Side-chain requirements of a minibinder for yeast CHA1

The binding site on CHA1, the catabolic L-serine/threonine dehydratase of Saccharomyces cerevisiae, posed a problem of mixed chemistry. Its hydrophobic side chains lay among lysines, arginines and acidic residues, so a partner had to cover nonpolar surface without stranding charges away from water. Variants of a 95-residue helical minibinder were compared at this site, each against the baseline, the best design up to that point. All structures and binding effects described here were predicted by computation, and none was measured in the laboratory.

Target sequence: SIVYNKTPLLRQFFPGKASAQFFLKYECLQPSGSFKSRGIGNLIMKSAIRIQKDGKRSPQVFASSGGNAGFAAATACQRLSLPCTVVVPTATKKRMVDKIRNTGAQVIVSGAYWKEADTFLKTNVMNKIDSQVIEPIYVHPFDNPDIWEGHSSMIDEIVQDLKSQHISVNKVKGIVCSVGGGGLYNGIIQGLERYGLADRIPIVGVETNGCHVFNTSLKIGQPVQFKKITSIATSLGTAVISNQTFEYARKYNTRSVVIEDKDVIETCLKYTHQFNMVIEPACGAALHLGYNTKILENALGSKLAADDIVIIIACGGSSNTIKDLEEALDSMRKKDTPVIEVADNFIFPEKNIVNLKSA

Starting binder sequence: MDPEVQKRIDEFRKRVEEVWKKAQELMEELFDKGNTDEAIEKALEILDDLYLEIMKFFQETGDSRFLDIALEVMERILKLEEEAHEIALEDSEKR

Structure prediction before any mutation:
Amino acid sequence: SIVYNKTPLLRQFFPGKASAQFFLKYECLQPSGSFKSRGIGNLIMKSAIRIQKDGKRSPQVFASSGGNAGFAAATACQRLSLPCTVVVPTATKKRMVDKIRNTGAQVIVSGAYWKEADTFLKTNVMNKIDSQVIEPIYVHPFDNPDIWEGHSSMIDEIVQDLKSQHISVNKVKGIVCSVGGGGLYNGIIQGLERYGLADRIPIVGVETNGCHVFNTSLKIGQPVQFKKITSIATSLGTAVISNQTFEYARKYNTRSVVIEDKDVIETCLKYTHQFNMVIEPACGAALHLGYNTKILENALGSKLAADDIVIIIACGGSSNTIKDLEEALDSMRKKDTPVIEVADNFIFPEKNIVNLKSA
Amino acid sequence: MDPEVQKRIDEFRKRVEEVWKKAQELMEELFDKGNTDEAIEKALEILDDLYLEIMKFFQETGDSRFLDIALEVMERILKLEEEAHEIALEDSEKR
């Protein structure tokens, strides 16, 4: 596709005696460096077509993320030659601002937090376009059906790659993915549904302590909203999950794992030293289960045989350097990271906040 | 309207149909040979190239008719991607 790559599915050998065969889906090789290229690219393309069929206005793309979602929107628009404006919070690292600008997108720095940047985008940028000539395409970071559909294409590729390698899908005993807002998870579920596999292949959703909204929502039995996000895994740092993510997790065989930031950073650094690939904490959280199969087996509720296959989505991301990760680890070794009691760190979202509800 | 721009518009409209037909023929030929991944990649490549060529003229001229044609090509790209998904599903159902 113009907006995303077919990515490899490759055998990964972790050090030590492996209890299963691990395969990585390398979404870090996407044009924007993450799986976000699939879903955000699909949303932009389909929205542009709908606008053209109406016949009256030209599409322009708007996003409010200084992270992987914003960079994916800008990258897709660069590839499609469509106008793109990204509003990023003031705390966005200069490196990320520069990367977004280098795509040719207009970048505006405004707002202390994502919500303020998003409000600025809607009220000061989108509200001032000439709505008789331009129809805006608003890119949500994760909560849109066209985004999930785009992400689901990785399952088509996985199934084809397993078949071409003469591997039965019945050997796949789990898919491991990180969960932030739930867009990646929703896409994986939708892909599995197309192949009749969603009831048969469990998904292990991985989060980090401090942004484990998915785990907490499942334990409580309804969606929650965190008051504070304290994890280093900023790509997972969403205070809420998609309502669709919660519904899928209750419908299907989904397991939840929460990993500590220190362990995730150590895994990121270990993986980089062993395999020469820099990964961010969100990706490292999923890969941690490859290094620690006891955690994976506990989540799955069974031991893995040597010929069982587990697929880990290497979700990618470009928000961290090796230096960033080393500094974060050093900071943690000097101080214990405080544990926030779950009962003290969430509220139930207001029903009107369900503007994040499924379309 | 500029006659040279109109001539380019007419040429692109013809090329969209010709390239679409070629993409479908590539899919059929390579499917018969069992080269499904190659067929999909080659078909998408020729459509992608056409889309980008038309968008270049849109950026240079500002004439929205080039954008309209480019978006028609984008629709065909999406249709082909959907067809590729259907083929992947059919292949998985062969046991």

1. The aspartate 91 to tryptophan change was predicted to hurt binding. In the binder's third helix, Asp91 had made a backbone hydrogen bond to target Lys163. Tryptophan could in principle have kept such a bond, but the variant could not be placed reliably on the target, leaving the cause unclear.

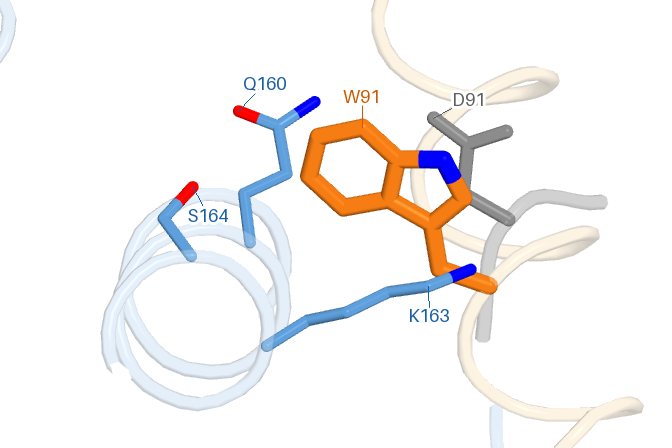
Aspartate 91 to tryptophan near target Gln160, Lys163 and Ser164, with the old side chain gray, the new one orange and target residues blue. Dashes in these pictures mark polar contacts in a single prediction; the text follows the consensus of the predictions, so the two can differ.

2. The aspartate 37 to glutamate mutation boosted predicted affinity and was carried forward. Both acids, in the binder's second helix, formed a salt bridge with target Lys6. The extra methylene may have let the carboxylate reach the lysine with less strain.

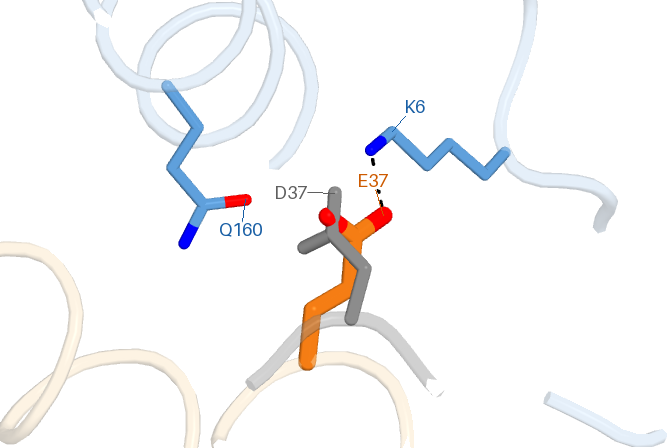
Aspartate 37 to glutamate, with target Lys6 and Gln160.

3. When aspartate 48 to methionine was tried, modelled binding held steady. Either side chain rested against target Ile2 from the second helix. Elsewhere, gains such as a hydrogen bond from binder His85 to target Tyr4 may have been offset by lost packing on target Ile2 and Met45. The baseline kept Asp48.

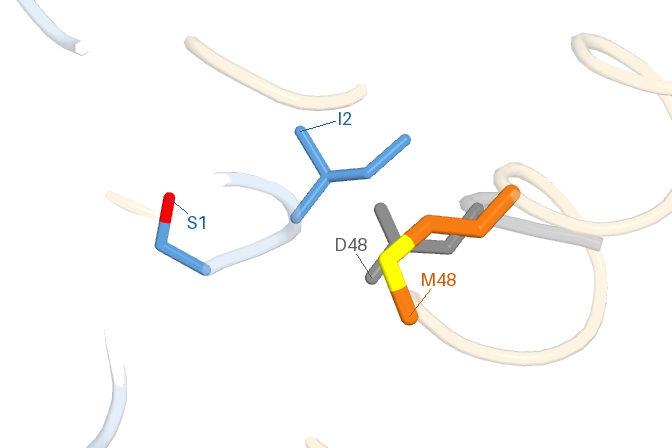
Aspartate 48 to methionine, with target Ser1 and Ile2.

4. Changing leucine 89 to methionine was expected to weaken binding, and the mutation was set aside. Leucine had packed against target Tyr195 from the third helix, and methionine reached target Arg194 as well. However, binder Ser92 lost its contact with Tyr195, and binder Arg95 approached the similarly charged target Lys163, which together may have outweighed the added reach.

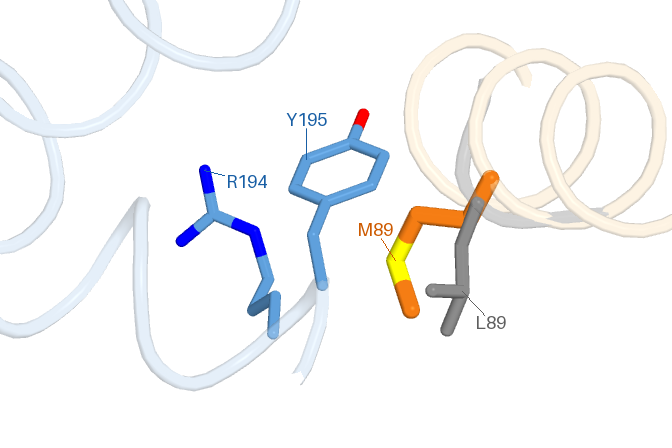
Leucine 89 to methionine, with target Arg194 and Tyr195.

5. Put simply, methionine 74 to phenylalanine made the binder stick far less tightly in the prediction. Met74, in the third helix, had nestled against target Met45 and Ile49, whereas the variant found no dependable binding position. A rigid ring probably could not fit where the flexible chain had, and methionine stayed.

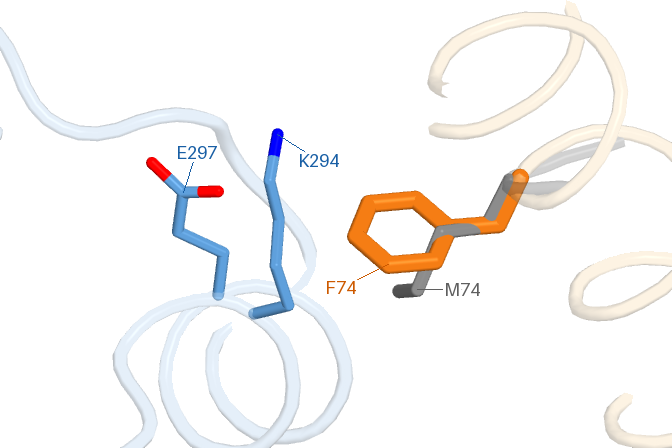
Methionine 74 to phenylalanine, with the earlier binder overlaid on the new pose and target Lys294 and Glu297 drawn.

6. The serine 92 to tyrosine change helped predicted binding greatly and entered the baseline. Near the end of the third helix, serine had touched only target Tyr195, while tyrosine also lay against target Val159 and Val169. The ring presumably covered a hydrophobic patch that serine was too small to span, more than repaying the loss of the backbone hydrogen bond from binder Asp91 to target Lys163.

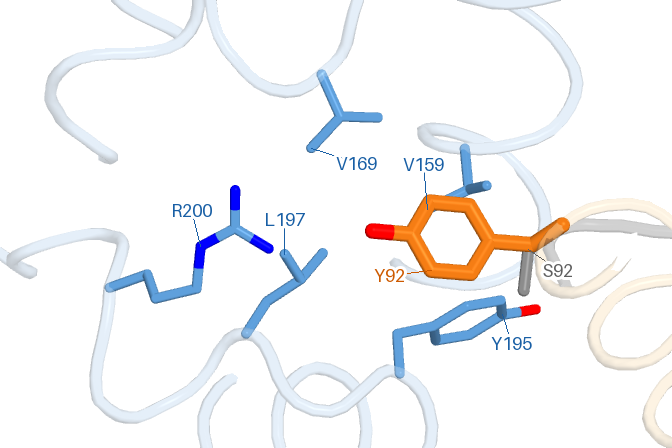
Serine 92 to tyrosine, with target Val159, Val169, Tyr195, Leu197 and Arg200.

7. The paired mutations glutamate 81 to leucine and tyrosine 92 to isoleucine severely compromised computed affinity and were not kept. Binder Glu81 had hydrogen-bonded to target Ser1, and binder Tyr92 had covered target Val159, Val169 and Tyr195. No trustworthy arrangement emerged for the variant. Loss of the polar bond, of the broad ring or of both could have been responsible.

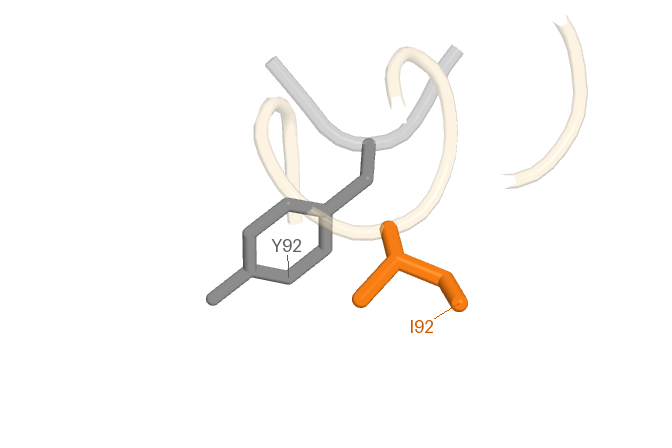
Tyrosine 92 to isoleucine, with the earlier binder overlaid on the new pose and no target residue near enough to draw.

8. With methionine 74 changed to glutamine, modelled binding dropped sharply, so the baseline stood. Packing against target Met45 and Ile49 gave way to an uncertain placement of the binder. Glutamine resembles methionine in length and flexibility but ends in a polar amide. Taken with the phenylalanine result, this suggested that the position needed both nonpolar character and a slender shape.

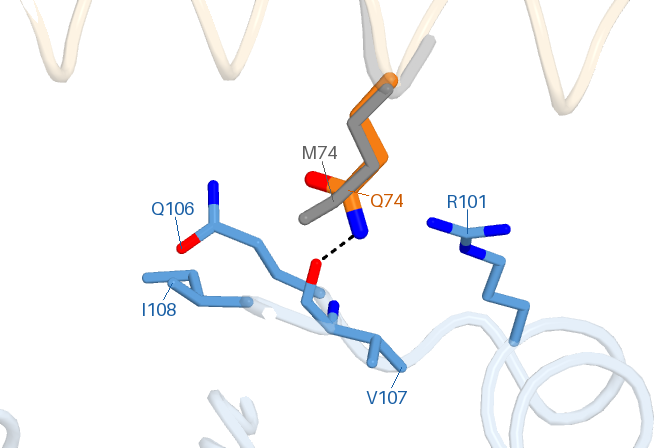
Methionine 74 to glutamine, with the earlier binder overlaid on the new pose and target Arg101, Gln106, Val107 and Ile108 drawn.

9. Leucine 52 to aspartate together with histidine 85 to asparagine was expected to leave binding about unchanged. Binder Leu52 had leaned on target Ile2, but aspartate found no lasting partner. Binder His85 had touched target Ser153 and hydrogen-bonded to target Asp156, whereas asparagine met target Met45 and Ile49. Because the binder sat differently on the target, the result said little about either original contact. Neither mutation was retained.

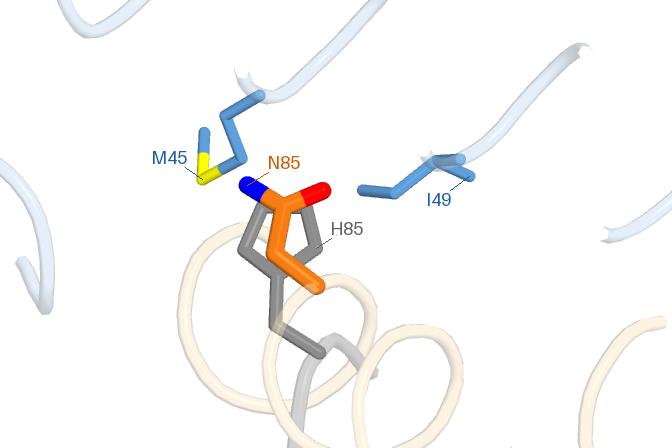
Histidine 85 to asparagine, with the earlier binder overlaid on the new pose and target Met45 and Ile49 drawn.

10. Glutamine 59 to tyrosine combined with histidine 85 to arginine made the modelled binder stick slightly more tightly, and both were carried forward. Tyr59, in the second helix, preserved glutamine's hydrogen bond to the backbone of target Ser81 and added packing there. Arg85 still lay against target Asp156, but lacked histidine's hydrogen bond and brought a positive charge near target Arg194, which binder Leu89 now touched. Added packing may have narrowly outweighed these costs, although neither mutation could be credited alone.

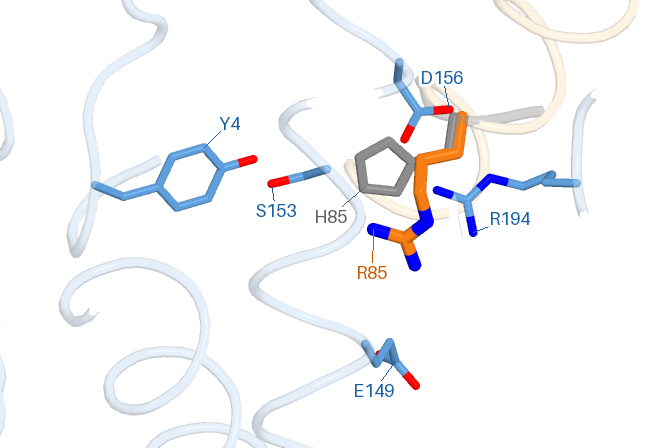
Histidine 85 to arginine, with target Tyr4, Glu149, Ser153, Asp156 and Arg194.

11. The leucine 52 to methionine change was neutral for predicted binding, and leucine remained. Both side chains met target Ile2 from the second helix, consistent with an even exchange of similar hydrophobic groups. A new hydrogen bond between binder Tyr92 and target Arg200 brought no evident benefit.

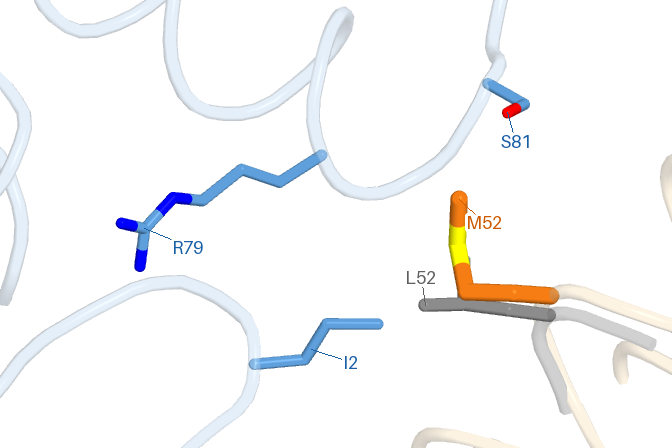
Leucine 52 to methionine, with target Ile2, Arg79 and Ser81.

12. The phenylalanine 58 to histidine mutation spared computed affinity without improving it, and was not adopted. Neither ring, in the second helix, engaged the target consistently. Binder Tyr59 lost its hold on target Ser81, perhaps balanced by a salt bridge from binder Asp91 to target Lys163 and a backbone hydrogen bond from binder Asp68 to target Gln52.

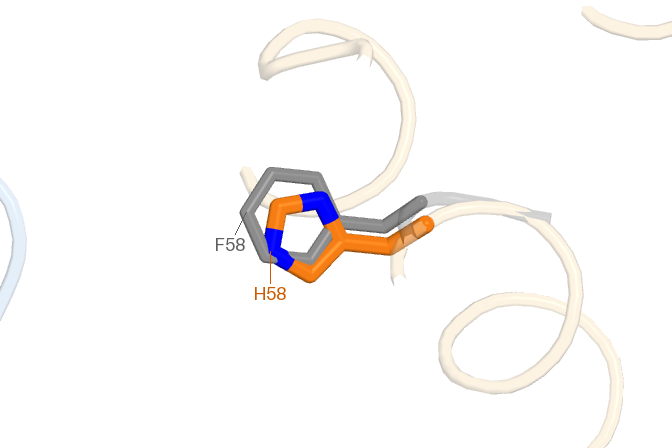
Phenylalanine 58 to histidine, with no target residue near enough to draw.

13. When phenylalanine 58 to tryptophan was tried, binding held steady in the model. The larger ring reached target Pro83, where phenylalanine had made no persistent contact, and binder Glu37 gained a hydrogen bond to target Gln160. These additions apparently contributed little overall, and the baseline was unchanged.

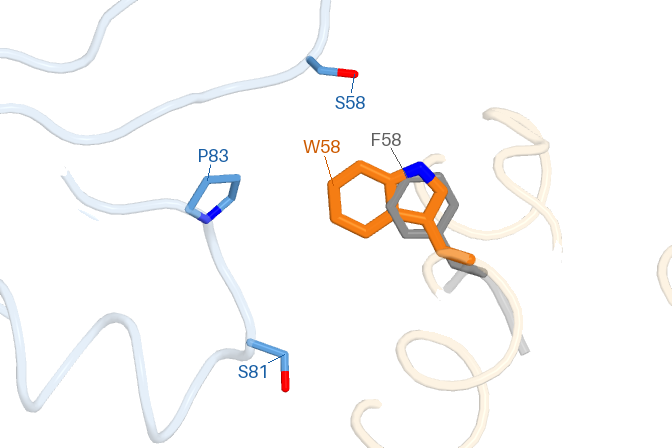
Phenylalanine 58 to tryptophan, with target Ser58, Ser81 and Pro83.

14. Changing phenylalanine 58 to tyrosine was expected to strengthen binding, and this variant became the baseline. Phenylalanine had lacked a regular partner, and tyrosine only grazed target Ser58, so the contacts did not explain the gain. Its hydroxyl may have suited the edge of the interface in a way that the ring nitrogens of histidine and tryptophan did not.

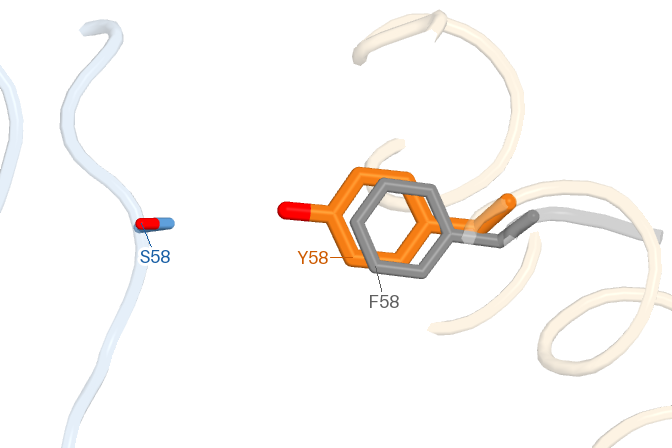
Phenylalanine 58 to tyrosine, with target Ser58.

15. In short, tyrosine 59 to valine left the binder predicted to stick much as before, and tyrosine was kept. Tyr59 had packed against target Ser81 and bonded to its backbone, whereas valine merely brushed it. Among other shifts in packing, binder Leu71 gained contact with target Ala48, while binder Arg85 was no longer close to the charge of target Arg194. These changes may have compensated, or the tyrosine contacts may have mattered little.

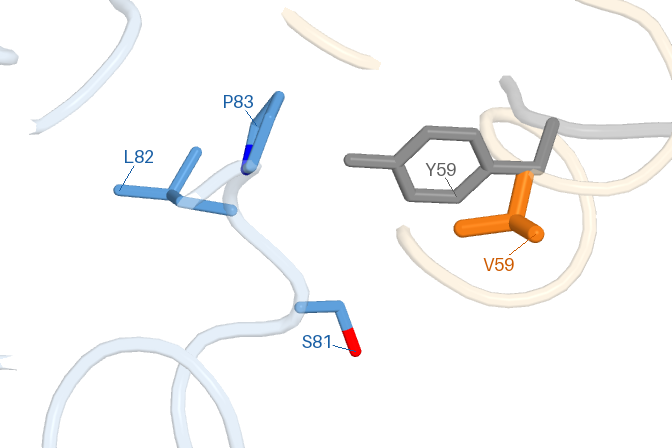
Tyrosine 59 to valine, with target Ser81, Leu82 and Pro83.

The best design overall was variant 14, which differed from the start by Glu37, Tyr58, Tyr59, Arg85 and Tyr92. It was predicted to bind far better than the starting binder, through a confidently modelled interface.

Final binder sequence: MDPEVQKRIDEFRKRVEEVWKKAQELMEELFDKGNTEEAIEKALEILDDLYLEIMKFYYETGDSRFLDIALEVMERILKLEEEAREIALEDYEKR

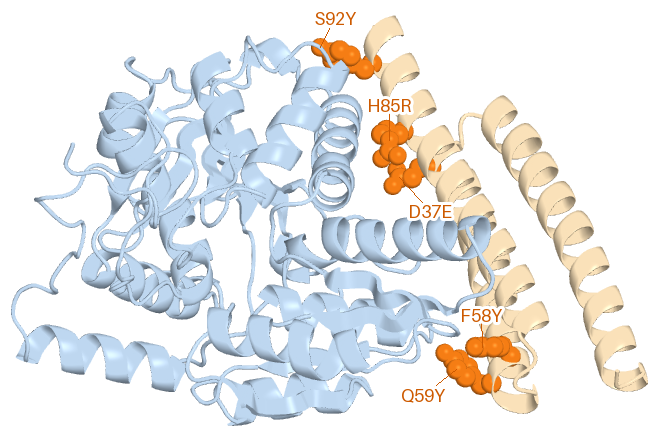
The final complex, with the target pale blue, the binder pale orange and side chains that differ from the start as orange spheres.

Taken together, the predictions favored a third helix anchored on two hydrophobic patches. At one, binder Met74 and Leu78 covered target Met45 and Ile49, and position 74 did best with a flexible nonpolar chain. At the other, binder Leu89 met target Tyr195, while the large aromatic Tyr92 spanned that residue and target Val159. Around these anchors, binder Glu37 paired with target Lys6, where the longer acid was preferred. Binder Glu75 and Glu81 engaged target Lys53 and Ser1, respectively, and binder Tyr51 lay against target Ile2 and Leu80, although none of these three was varied alone.

At the margins, the predictions favored tyrosine at binder position 58 and tolerated the substitutions made at 48, 52 and 59. They argued against phenylalanine or glutamine at 74, methionine at 89, tryptophan at 91, and replacing Glu81 and Tyr92 together with aliphatic residues.